# Notes on a minibinder against the spore coat protein of Bacillaceae

The target is a spore coat protein from Bacillaceae, and the binder is an 80-residue minibinder.

Target sequence: MRALPSVDLGIMAEHLAAHEGVINKLQYYHSIASNQILKDILSLQTEIMLNHVEVMSSFINPRINQELNVPPLDIYQDVSFNFDSNDYQYHDNWITLETHNTAKCMANQNYVSSLMMKDARVKKAHEEMALQQAHIQELYGRLISMMDWSYVPQSSIDSQTKTYQFYNQVFQWQ

Starting binder sequence: GDDDDEEDAALYQYALMALRRAINRMKKTGDYDPEMLKAAEELYEKVKAGKVKQKPKELAKAVYKALLNDDKELLIFLLQ

The predicted pose of the binder on its target:
């Protein structure tokens, strides 16, 4: 039995509320989504987040014998982007954009929280949770790109050259 | 070595986490395949008792795959 630092407990209480809300949202989205890749990402994100909740519960429960580690990504079924059909309904577009932003924000929140936390195991767990949400964000981003649901402007070679030349003088790369 | 033993123990625990959660959900909702619930409960006890034949990572991946896809045949296979 051990007490947590107050900041770790308080932040995890906030994260548990966020996980409850997001998990319910993802489950609803899954029930109405038509695109199979979107449904697979939603299922993966939900499963990952349910495990994150279990890990947090293991830190908060003072009577636990063994705290849990965040399960690594490679135990989950991979999302396949090899579908020949890209069937979808209009709401799949905005759901994907919304969940892409949700995963991005949760990755950021988990990482910032890890920097504030004091317990080494709680801190490491939130770092890992952040990277897992970043992975989910990349999957949504890949679907968005595949479906042409966003525009990604490009910079110029001139701007890259000028940036390189400026910092080459500072860091002496060549 | 000792790091591998800790990793193996964690992998079994990840399988137990998924099985416990699925069992609880099936019992709470009542909307489930009885064979699926029976297989999940038996596999949970077998994993907990350390009596599964599969290597820890193979077990964890198979459990997560089976539960994601409602694949009772895969769960039953893991009991053997």
């Amino acid at each position: 039995m051990r007490a947590l630092p107050s900041v770790d407990l308080g932040i995890m209480a906030e994260h548990l509320a966020a996980h409850e809300g997001v998990i319910n949202k993802l489950q609803y989205y899954h029930s109405i989504a038509s695109n199979q890749i979107l449904k697979d990402i939603l299922s993966l994100q939900t499963e990952i987040m349910l495990n994150h909740v279990e890990v947090m519960s293991s830190f908060i429960n003072p009577r636990i014998n063994q705290e849990l580690n965040v399960p690594p990504l490679d135990i989950y079924q991979d999302v396949s982007f090899n579908f020949d059909s890209n069937d979808y309904q209009y709401h799949d577009n905005w759901i994907t954009l919304e969940t892409h932003n949700t995963a991005k924000c949760m990755a950021n929140q988990n990482y910032v929280s890890s920097l504030m936390m004091k317990d080494a195991r709680v801190k490491k767990a939130h770092e890992e949770m952040a990277l897992q949400q970043a992975h989910i964000q990349e999957l949504y981003g890949r679907l968005i790109s595949m479906m042409d649901w966003s525009y990604v402007p490009q910079s110029s070679i001139d701007s890259q050259t000028k940036t390189y030349q400026f910092y080459n003088q500072v860091f002496q790369w060549q | 070595g000792d790091d591998d033993d800790e990793e193996d123990a964690a992998l079994y625990q990840y399988a137990l986490m998924a099985l416990r959660r699925a069992i609880n959900r099936m019992k709470k909702t009542g909307d489930y395949d009885p064979e699926m619930l029976k297989a999940a409960e038996e596999l949970y006890e077998k994993v907990k008792a350390g009596k599964v034949k599969q290597k820890p990572k193979e077990l964890a991946k198979a459990v997560y795959k089976a539960l994601l896809n409602d694949d009772k045949e895969l769960l039953i296979f893991l009991l053997q």

Structures and effects on binding alike are computed, read from a structure prediction model's assessment of the interface, and none is measured.

## Y64F, K65R

The first variant changes two neighbours on helix 3 of the binder. In the starting design, which serves as the first reference, Y64 packs against the target's E47, N51, I75 and Y76 and hydrogen-bonds to N51. K65 only grazes the target's Q77.

Predicted binding by the Y64F, K65R variant trails that of the reference by a wide margin, so the reference stays. The model does not settle on a reliable placement, so no new contacts can be read. F64 keeps the aromatic ring but lacks the hydroxyl, and losing the polar partner for N51 may contribute. K65R keeps the positive charge, though its share cannot be separated.

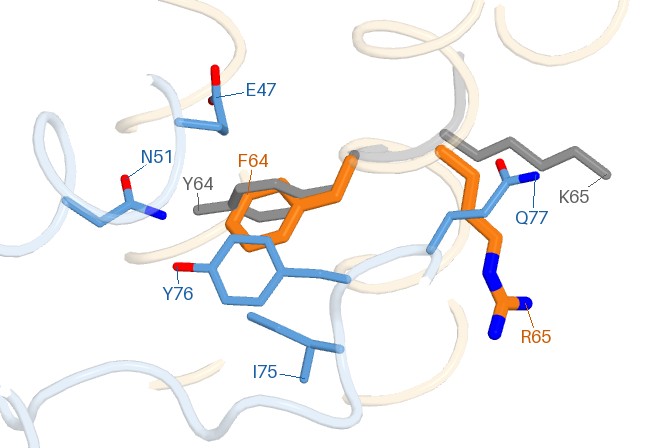
Close-up of Y64F and K65R with target residues E47, N51, I75, Y76 and Q77; the old side chains are gray, the new ones orange and the target's residues blue. Only one of the repeated predictions is pictured each time, with dashes for its possible hydrogen bonds; the discussion ignores those that don't recur across predictions.

## A15V

A15 lies on helix 1 of the binder and has no steady contact with the target. The substitution adds a little nonpolar bulk at a position that does not touch the partner directly.

A15V probably impairs binding, by the model's prediction, and the reference is kept. The complex is again placed without confidence. With no target contact at A15 to lose, the interface offers no explanation; an indirect effect through the binder's own packing is possible but not shown.

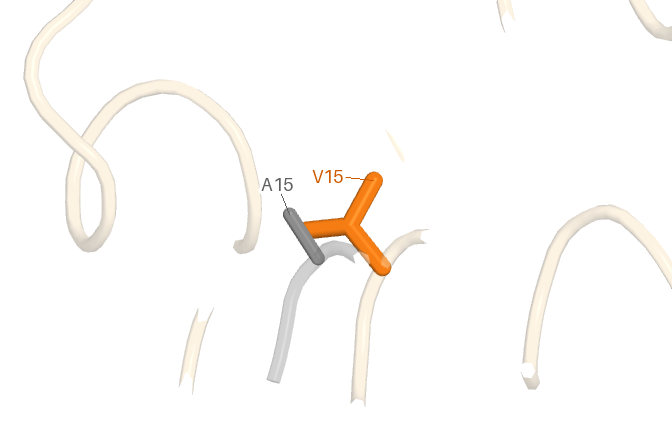
Close-up of A15V, with no target residue close enough to be drawn.

## L68F

The binder's L68, on helix 3, packs against the target's Q77. Phenylalanine is also nonpolar, but larger and aromatic.

The L68F variant shows better predicted binding and becomes the new reference. F68 now packs against the target's D40 and S43 as well as Q77. On helix 1, the side chain of Y14 gains a hydrogen bond to the backbone of the target's N69, while Y14 gives up packing on N69 and P72, and Q13 gives up packing on the target's L68. The broader reach of the larger side chain is a likely reason for the gain.

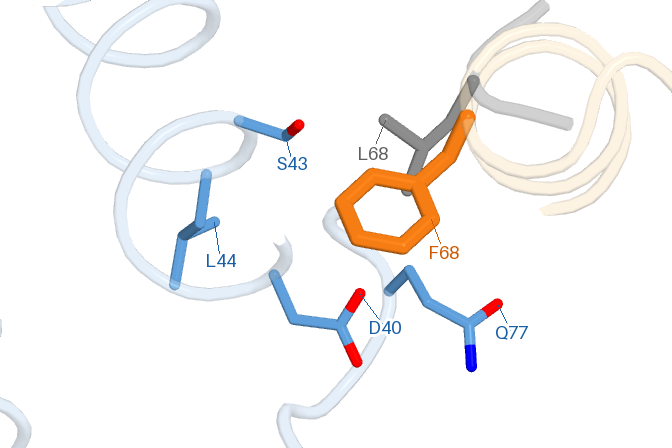
Close-up of L68F with target residues D40, S43, L44 and Q77.

## F68T

The same helix 3 position is changed again. In the reference, F68 packs against the target's D40, S43 and Q77. Threonine is smaller and carries a hydroxyl.

Scored the F68T variant; predicted verdict detrimental. The reference stands. T68 merely brushes Q77, and the contacts with D40 and S43 are gone. The short side chain probably covers too little of the target here.

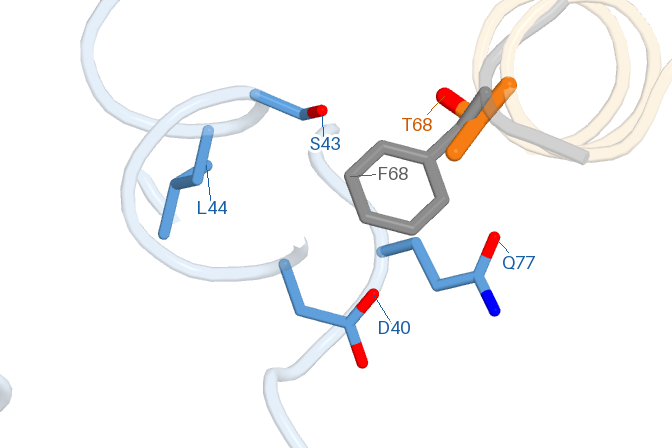
Close-up of F68T with target residues D40, S43, L44 and Q77.

## Y64S, F68A

Two aromatic side chains on helix 3 are cut back together. In the reference, Y64 hydrogen-bonds to the target's N51 and packs on I75 and Y76, while F68 packs on D40, S43 and Q77.

The variant's predicted affinity for the target decreases, and the reference is retained. S64 touches I75, Y76 and Q77 only lightly, and A68 does the same with Q77. The binder also shifts: A10 packs on the target's N69, Q13 on its L68, and Y14 hydrogen-bonds to E47, while R21 loses its hydrogen bond to N51. These gains apparently do not make up for the lost aromatic surface, although the two substitutions cannot be judged separately.

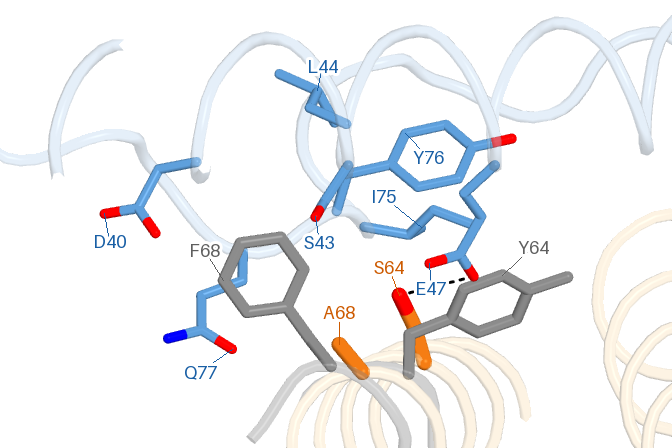
Close-up of Y64S and F68A with target residues D40, S43, L44, E47, I75, Y76 and Q77.

## A18R

A18, on helix 1, has no steady target contact in the reference. Arginine brings length and a positive charge.

Predicted binding by the A18R variant resembles that of the reference, which is therefore not replaced. R18 forms a salt bridge with the target's E47, and the shifted binder lets E7 and L11 pack on P72 and A10 on N69. In exchange, Y14 loses its hydrogen bond to the backbone of N69, and both R21 and Y64 lose theirs to N51. The new charge pairing may be offset by these lost polar contacts.

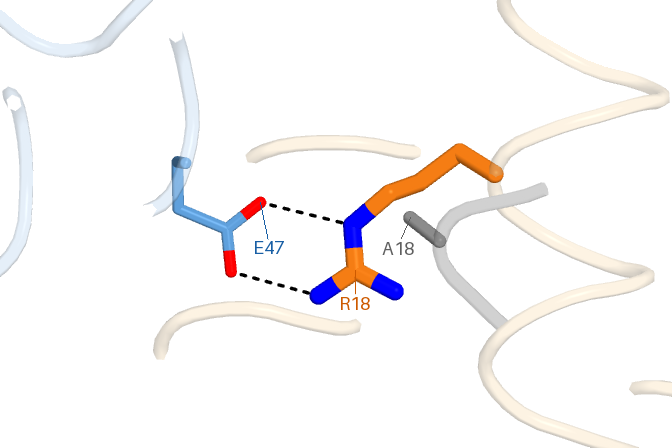
Close-up of A18R with target residue E47.

## M17T, A18R

A18R returns, now joined by its helix 1 neighbour. In the reference, M17 packs on the target's E54, and A18 touches nothing steadily.

M17T and A18R together probably improve binding, according to the prediction, and the double variant becomes the reference. T17 still packs on E54, and R18 again pairs with E47. The binder shifts, with A10 packing on the target's N69, L11 on P72 and Q13 on L68, but the same three hydrogen bonds are lost as with A18R alone. Since A18R alone makes little difference, M17T seems to supply the gain when R18 is present. The contacts do not show why.

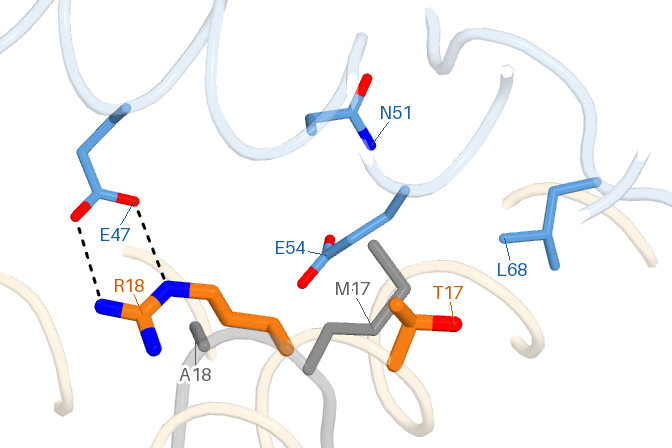
Close-up of M17T and A18R with target residues E47, N51, E54 and L68.

## A9I

A9 sits near the start of helix 1, without steady target contact. Isoleucine extends a larger nonpolar side chain from the same place.

The A9I variant shows better predicted binding and is carried forward as the reference. I9 lightly touches the target's Q66 and N69, and the side chain of Q13 gains a hydrogen bond to the backbone of N69. The added nonpolar bulk may help, though its direct contact is slim.

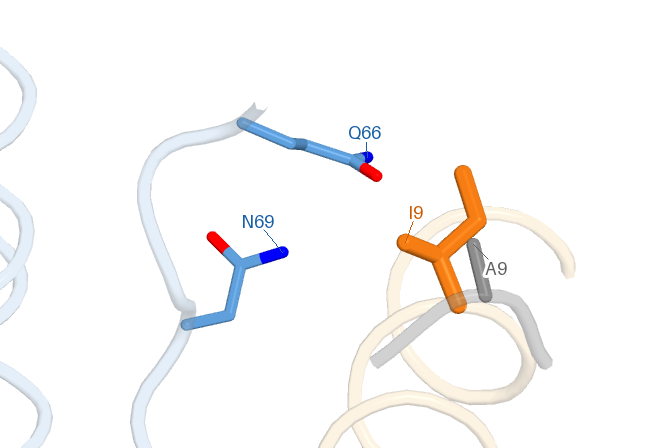
Close-up of A9I with target residues Q66 and N69.

## E6I, A15V, F68I

Three substitutions arrive together. On helix 1, E6 forms a salt bridge with the target's K124, while A15 has no steady contact. On helix 3, F68 packs on the target's S43 and E47.

Scored the triple variant; predicted verdict beneficial. It becomes the reference. I6 has no steady target contact, so the salt bridge to K124 is gone, and V15 also stays clear of the target. I68 keeps its packing on E47 but loses S43. The contacts do not explain the improvement, and no single substitution can be credited. A15V alone fares worse in the starting design, so its effect may depend on its surroundings.

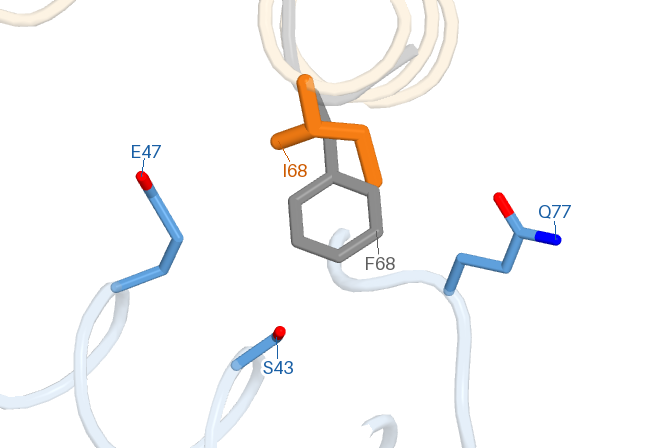
Close-up of F68I with target residues S43, E47 and Q77.

## E7A, A60I, K61N

This variant touches both helices. In the reference, E7 on helix 1 packs on the target's P72, while A60 and K61 on helix 3 both pack on I75.

The variant's predicted affinity for the target decreases sharply, and the reference stays. No trustworthy placement emerges, so the fate of each contact is unknown. E7A and K61N both shorten side chains that touch the target, whereas A60I adds bulk; any of these changes could be responsible.

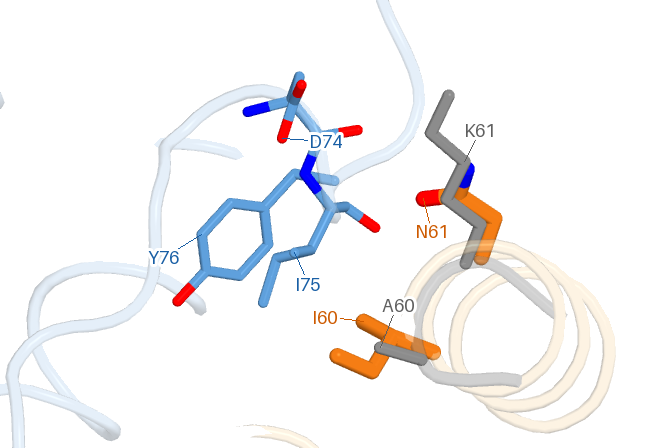
Close-up of K61N and A60I with target residues D74, I75 and Y76.

## L11F, Y64L

One nonpolar side chain grows and one aromatic is replaced. L11, on helix 1, packs on the target's P72. Y64, on helix 3, now packs on E47, Y76 and Q77.

Predicted binding by the L11F, Y64L variant falls far below that of the reference, which is kept. F11 reaches I75 as well as P72, but L64 loses Q77. Y14 gains a hydrogen bond to E47, and R18 packs on E47. Elsewhere on helix 3, K57 no longer packs on D74, A60 on I75, or I68 on E47. Weakened contact along helix 3 is a plausible cause, with the two substitutions still entangled.

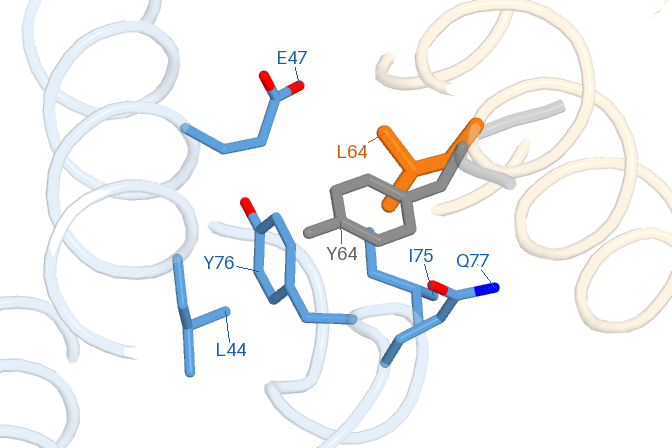
Close-up of Y64L with target residues L44, E47, I75, Y76 and Q77.

## E7R, K65L

E7, on helix 1, packs on the target's P72, and K65, on helix 3, skims Q77. The first substitution reverses a charge; the second removes one.

E7R and K65L together probably impair binding, and the predicted loss is large. The reference remains. The model gives no dependable placement, so the contacts cannot say which change matters more, or why.

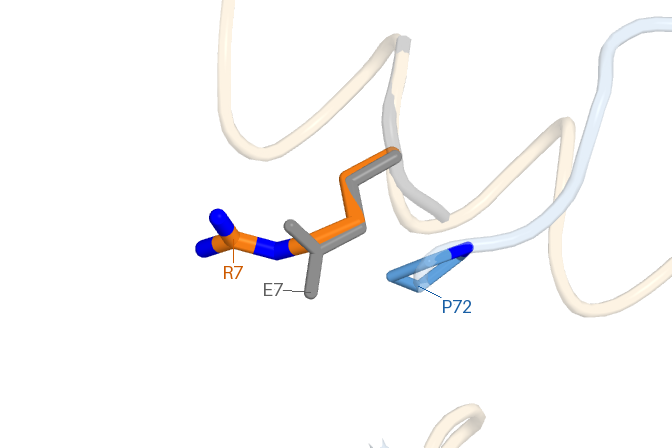
Close-up of E7R, laid onto the earlier design's pose, with target residue P72.

## Q13M

Q13, on helix 1, is a polar anchor in the reference. Its side chain hydrogen-bonds to the backbone of the target's E67 and N69 and to N69's side chain, and it packs on the target's L68. Methionine is similar in length but nonpolar.

The Q13M variant shows much poorer predicted binding, and the reference stands. M13 packs on Q66 and L68 but makes none of the hydrogen bonds. E7 also loses P72, and Y14 loses Y76. The missing polar group is the likely reason, since packing on L68 survives.

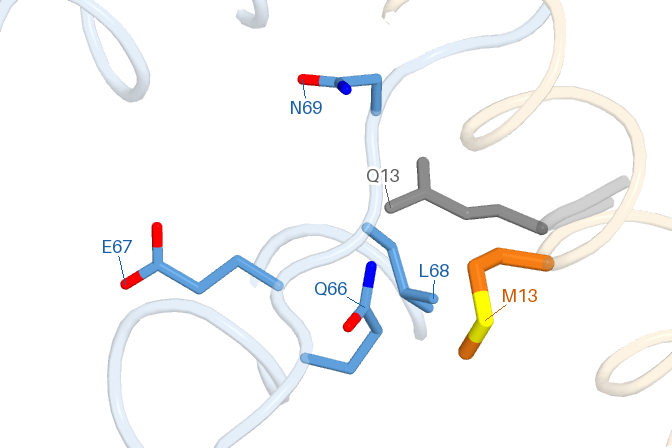
Close-up of Q13M with target residues Q66, E67, L68 and N69.

## A60L, Y64L, N69L

Three helix 3 positions become leucine. In the reference, A60 packs on the target's I75, Y64 packs on E47, Y76 and Q77, and the binder's N69 grazes Q77.

Scored the triple-leucine variant; predicted verdict strongly detrimental. The reference is unchanged. The placement is unreliable, and the contacts are left undefined. Leucine adds bulk at 60 and removes the aromatic ring at 64 and the polar group at 69, so the loss cannot be assigned to one position.

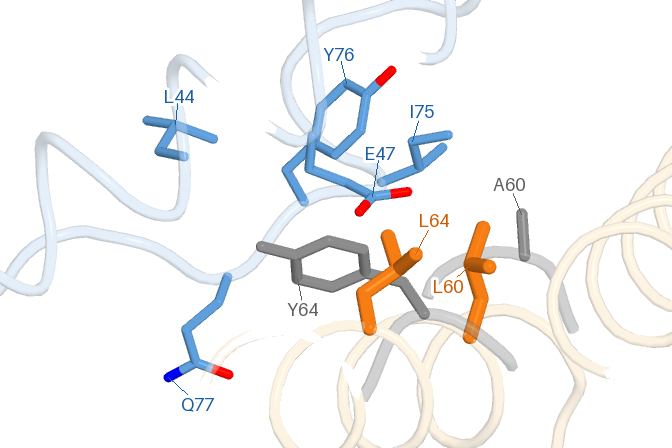
Close-up of Y64L and A60L with target residues L44, E47, I75, Y76 and Q77.

## A10Q

A10, on helix 1, rests lightly against the target's N69, V70 and P71. Glutamine is longer and can hydrogen-bond.

The A10Q variant's predicted affinity for the target decreases, so the reference is retained. Q10 does gain a hydrogen bond to N69 and packs on it. Yet nearby Q13 loses its hydrogen bonds to the backbone of E67 and N69, along with its packing on L68. The larger side chain probably disturbs an arrangement that worked better with alanine.

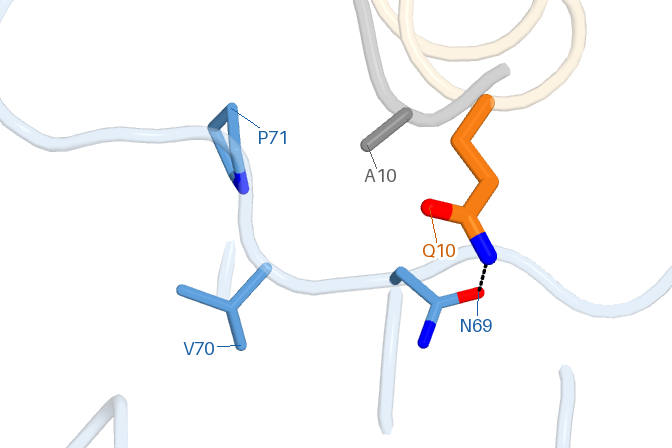
Close-up of A10Q with target residues N69, V70 and P71.

## R18K

R18, on helix 1, forms a salt bridge with the target's E47. Lysine keeps the positive charge in a different side chain.

Predicted binding by the R18K variant trails that of the reference by a large margin, and the reference holds. K18 still pairs with E47, and A10 packs on the target's N69. However, R21 loses its own salt bridge with E47 and its packing on L50. Charge at position 18 is evidently not enough by itself; the loss of R21's contacts may matter.

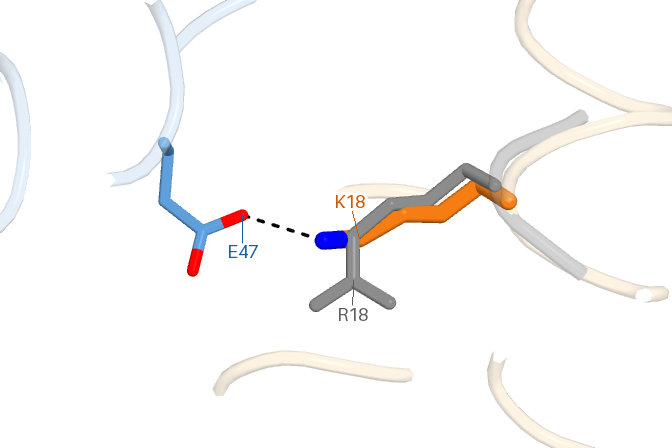
Close-up of R18K with target residue E47.

## R18I

The same arginine, paired with the target's E47, is now replaced by isoleucine, which is nonpolar and uncharged.

R18I probably impairs binding, again with a large predicted loss, and the reference is kept. I18 hardly meets E47. A10 packs on N69, and Y14 packs on N51 and hydrogen-bonds to E47, but R21 loses its salt bridge with E54 and I68 its packing on E47. Removing a positive charge beside acidic residues is a likely reason.

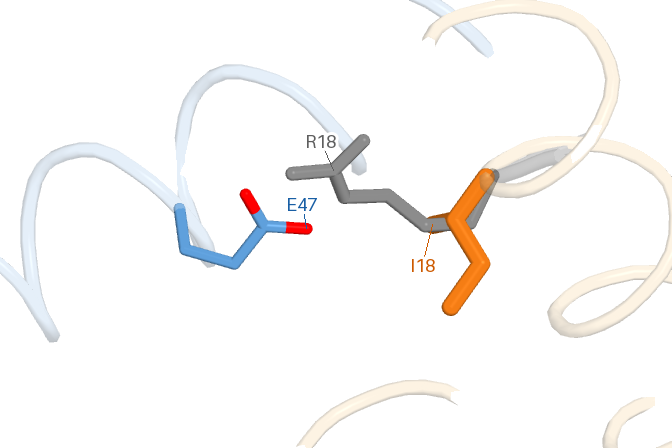
Close-up of R18I with target residue E47.

## The final design

The best design overall is the E6I, A15V, F68I variant, which also carries M17T, A18R and A9I from earlier steps. Relative to the start, it has E6I, A9I, A15V, M17T, A18R and L68I, and its predicted binding is far better.

Final binder sequence: GDDDDIEDIALYQYVLTRLRRAINRMKKTGDYDPEMLKAAEELYEKVKAGKVKQKPKELAKAVYKALINDDKELLIFLLQ

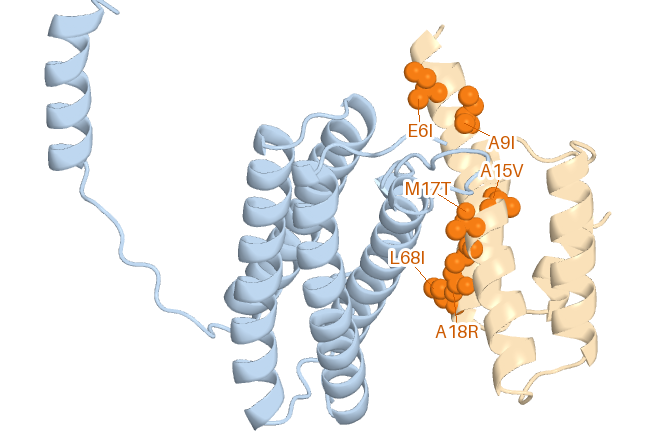
The whole final complex, with the target in pale blue, the binder in pale orange and the side chains that differ from the start shown as orange spheres.

## What this target wants from a binder

The predictions favor a two-helix interface. On helix 1, position 13 wants a polar side chain that can hydrogen-bond around the target's E67 and N69: glutamine does this, and methionine does not replace it. Position 10 favors small alanine over glutamine, even though glutamine finds a hydrogen bond of its own.

Positions 18 and 21 place arginines near the target's acidic E47 and E54. Arginine at 18 is strongly favored over lysine or isoleucine in the final setting, yet adding it alone earlier changes little, so its value depends on context. R21 was never varied; its importance is inferred from its contacts. Threonine at 17 appears helpful alongside R18.

On helix 3, position 64 favors tyrosine. Phenylalanine, serine and leucine all accompany poorer predictions, but always with other substitutions, so the evidence is consistent rather than isolated. Position 68 favors a sizeable nonpolar side chain: phenylalanine improves on leucine, while threonine loses ground. Isoleucine is also accepted in the final combination, but its own contribution is unknown.

E7 and L11 meet the target's P72, while A60 and K61 meet I75. Changes at these four positions come only in losing combinations, so keeping the original residues is the cautious choice. K57, which pairs with D74, is untested.

The predictions advise against trading Q13's polar group for nonpolar bulk, removing the arginine at 18, or shrinking the side chain at 68. They also show that a new contact is not a gain in itself: it can come at the cost of better ones nearby.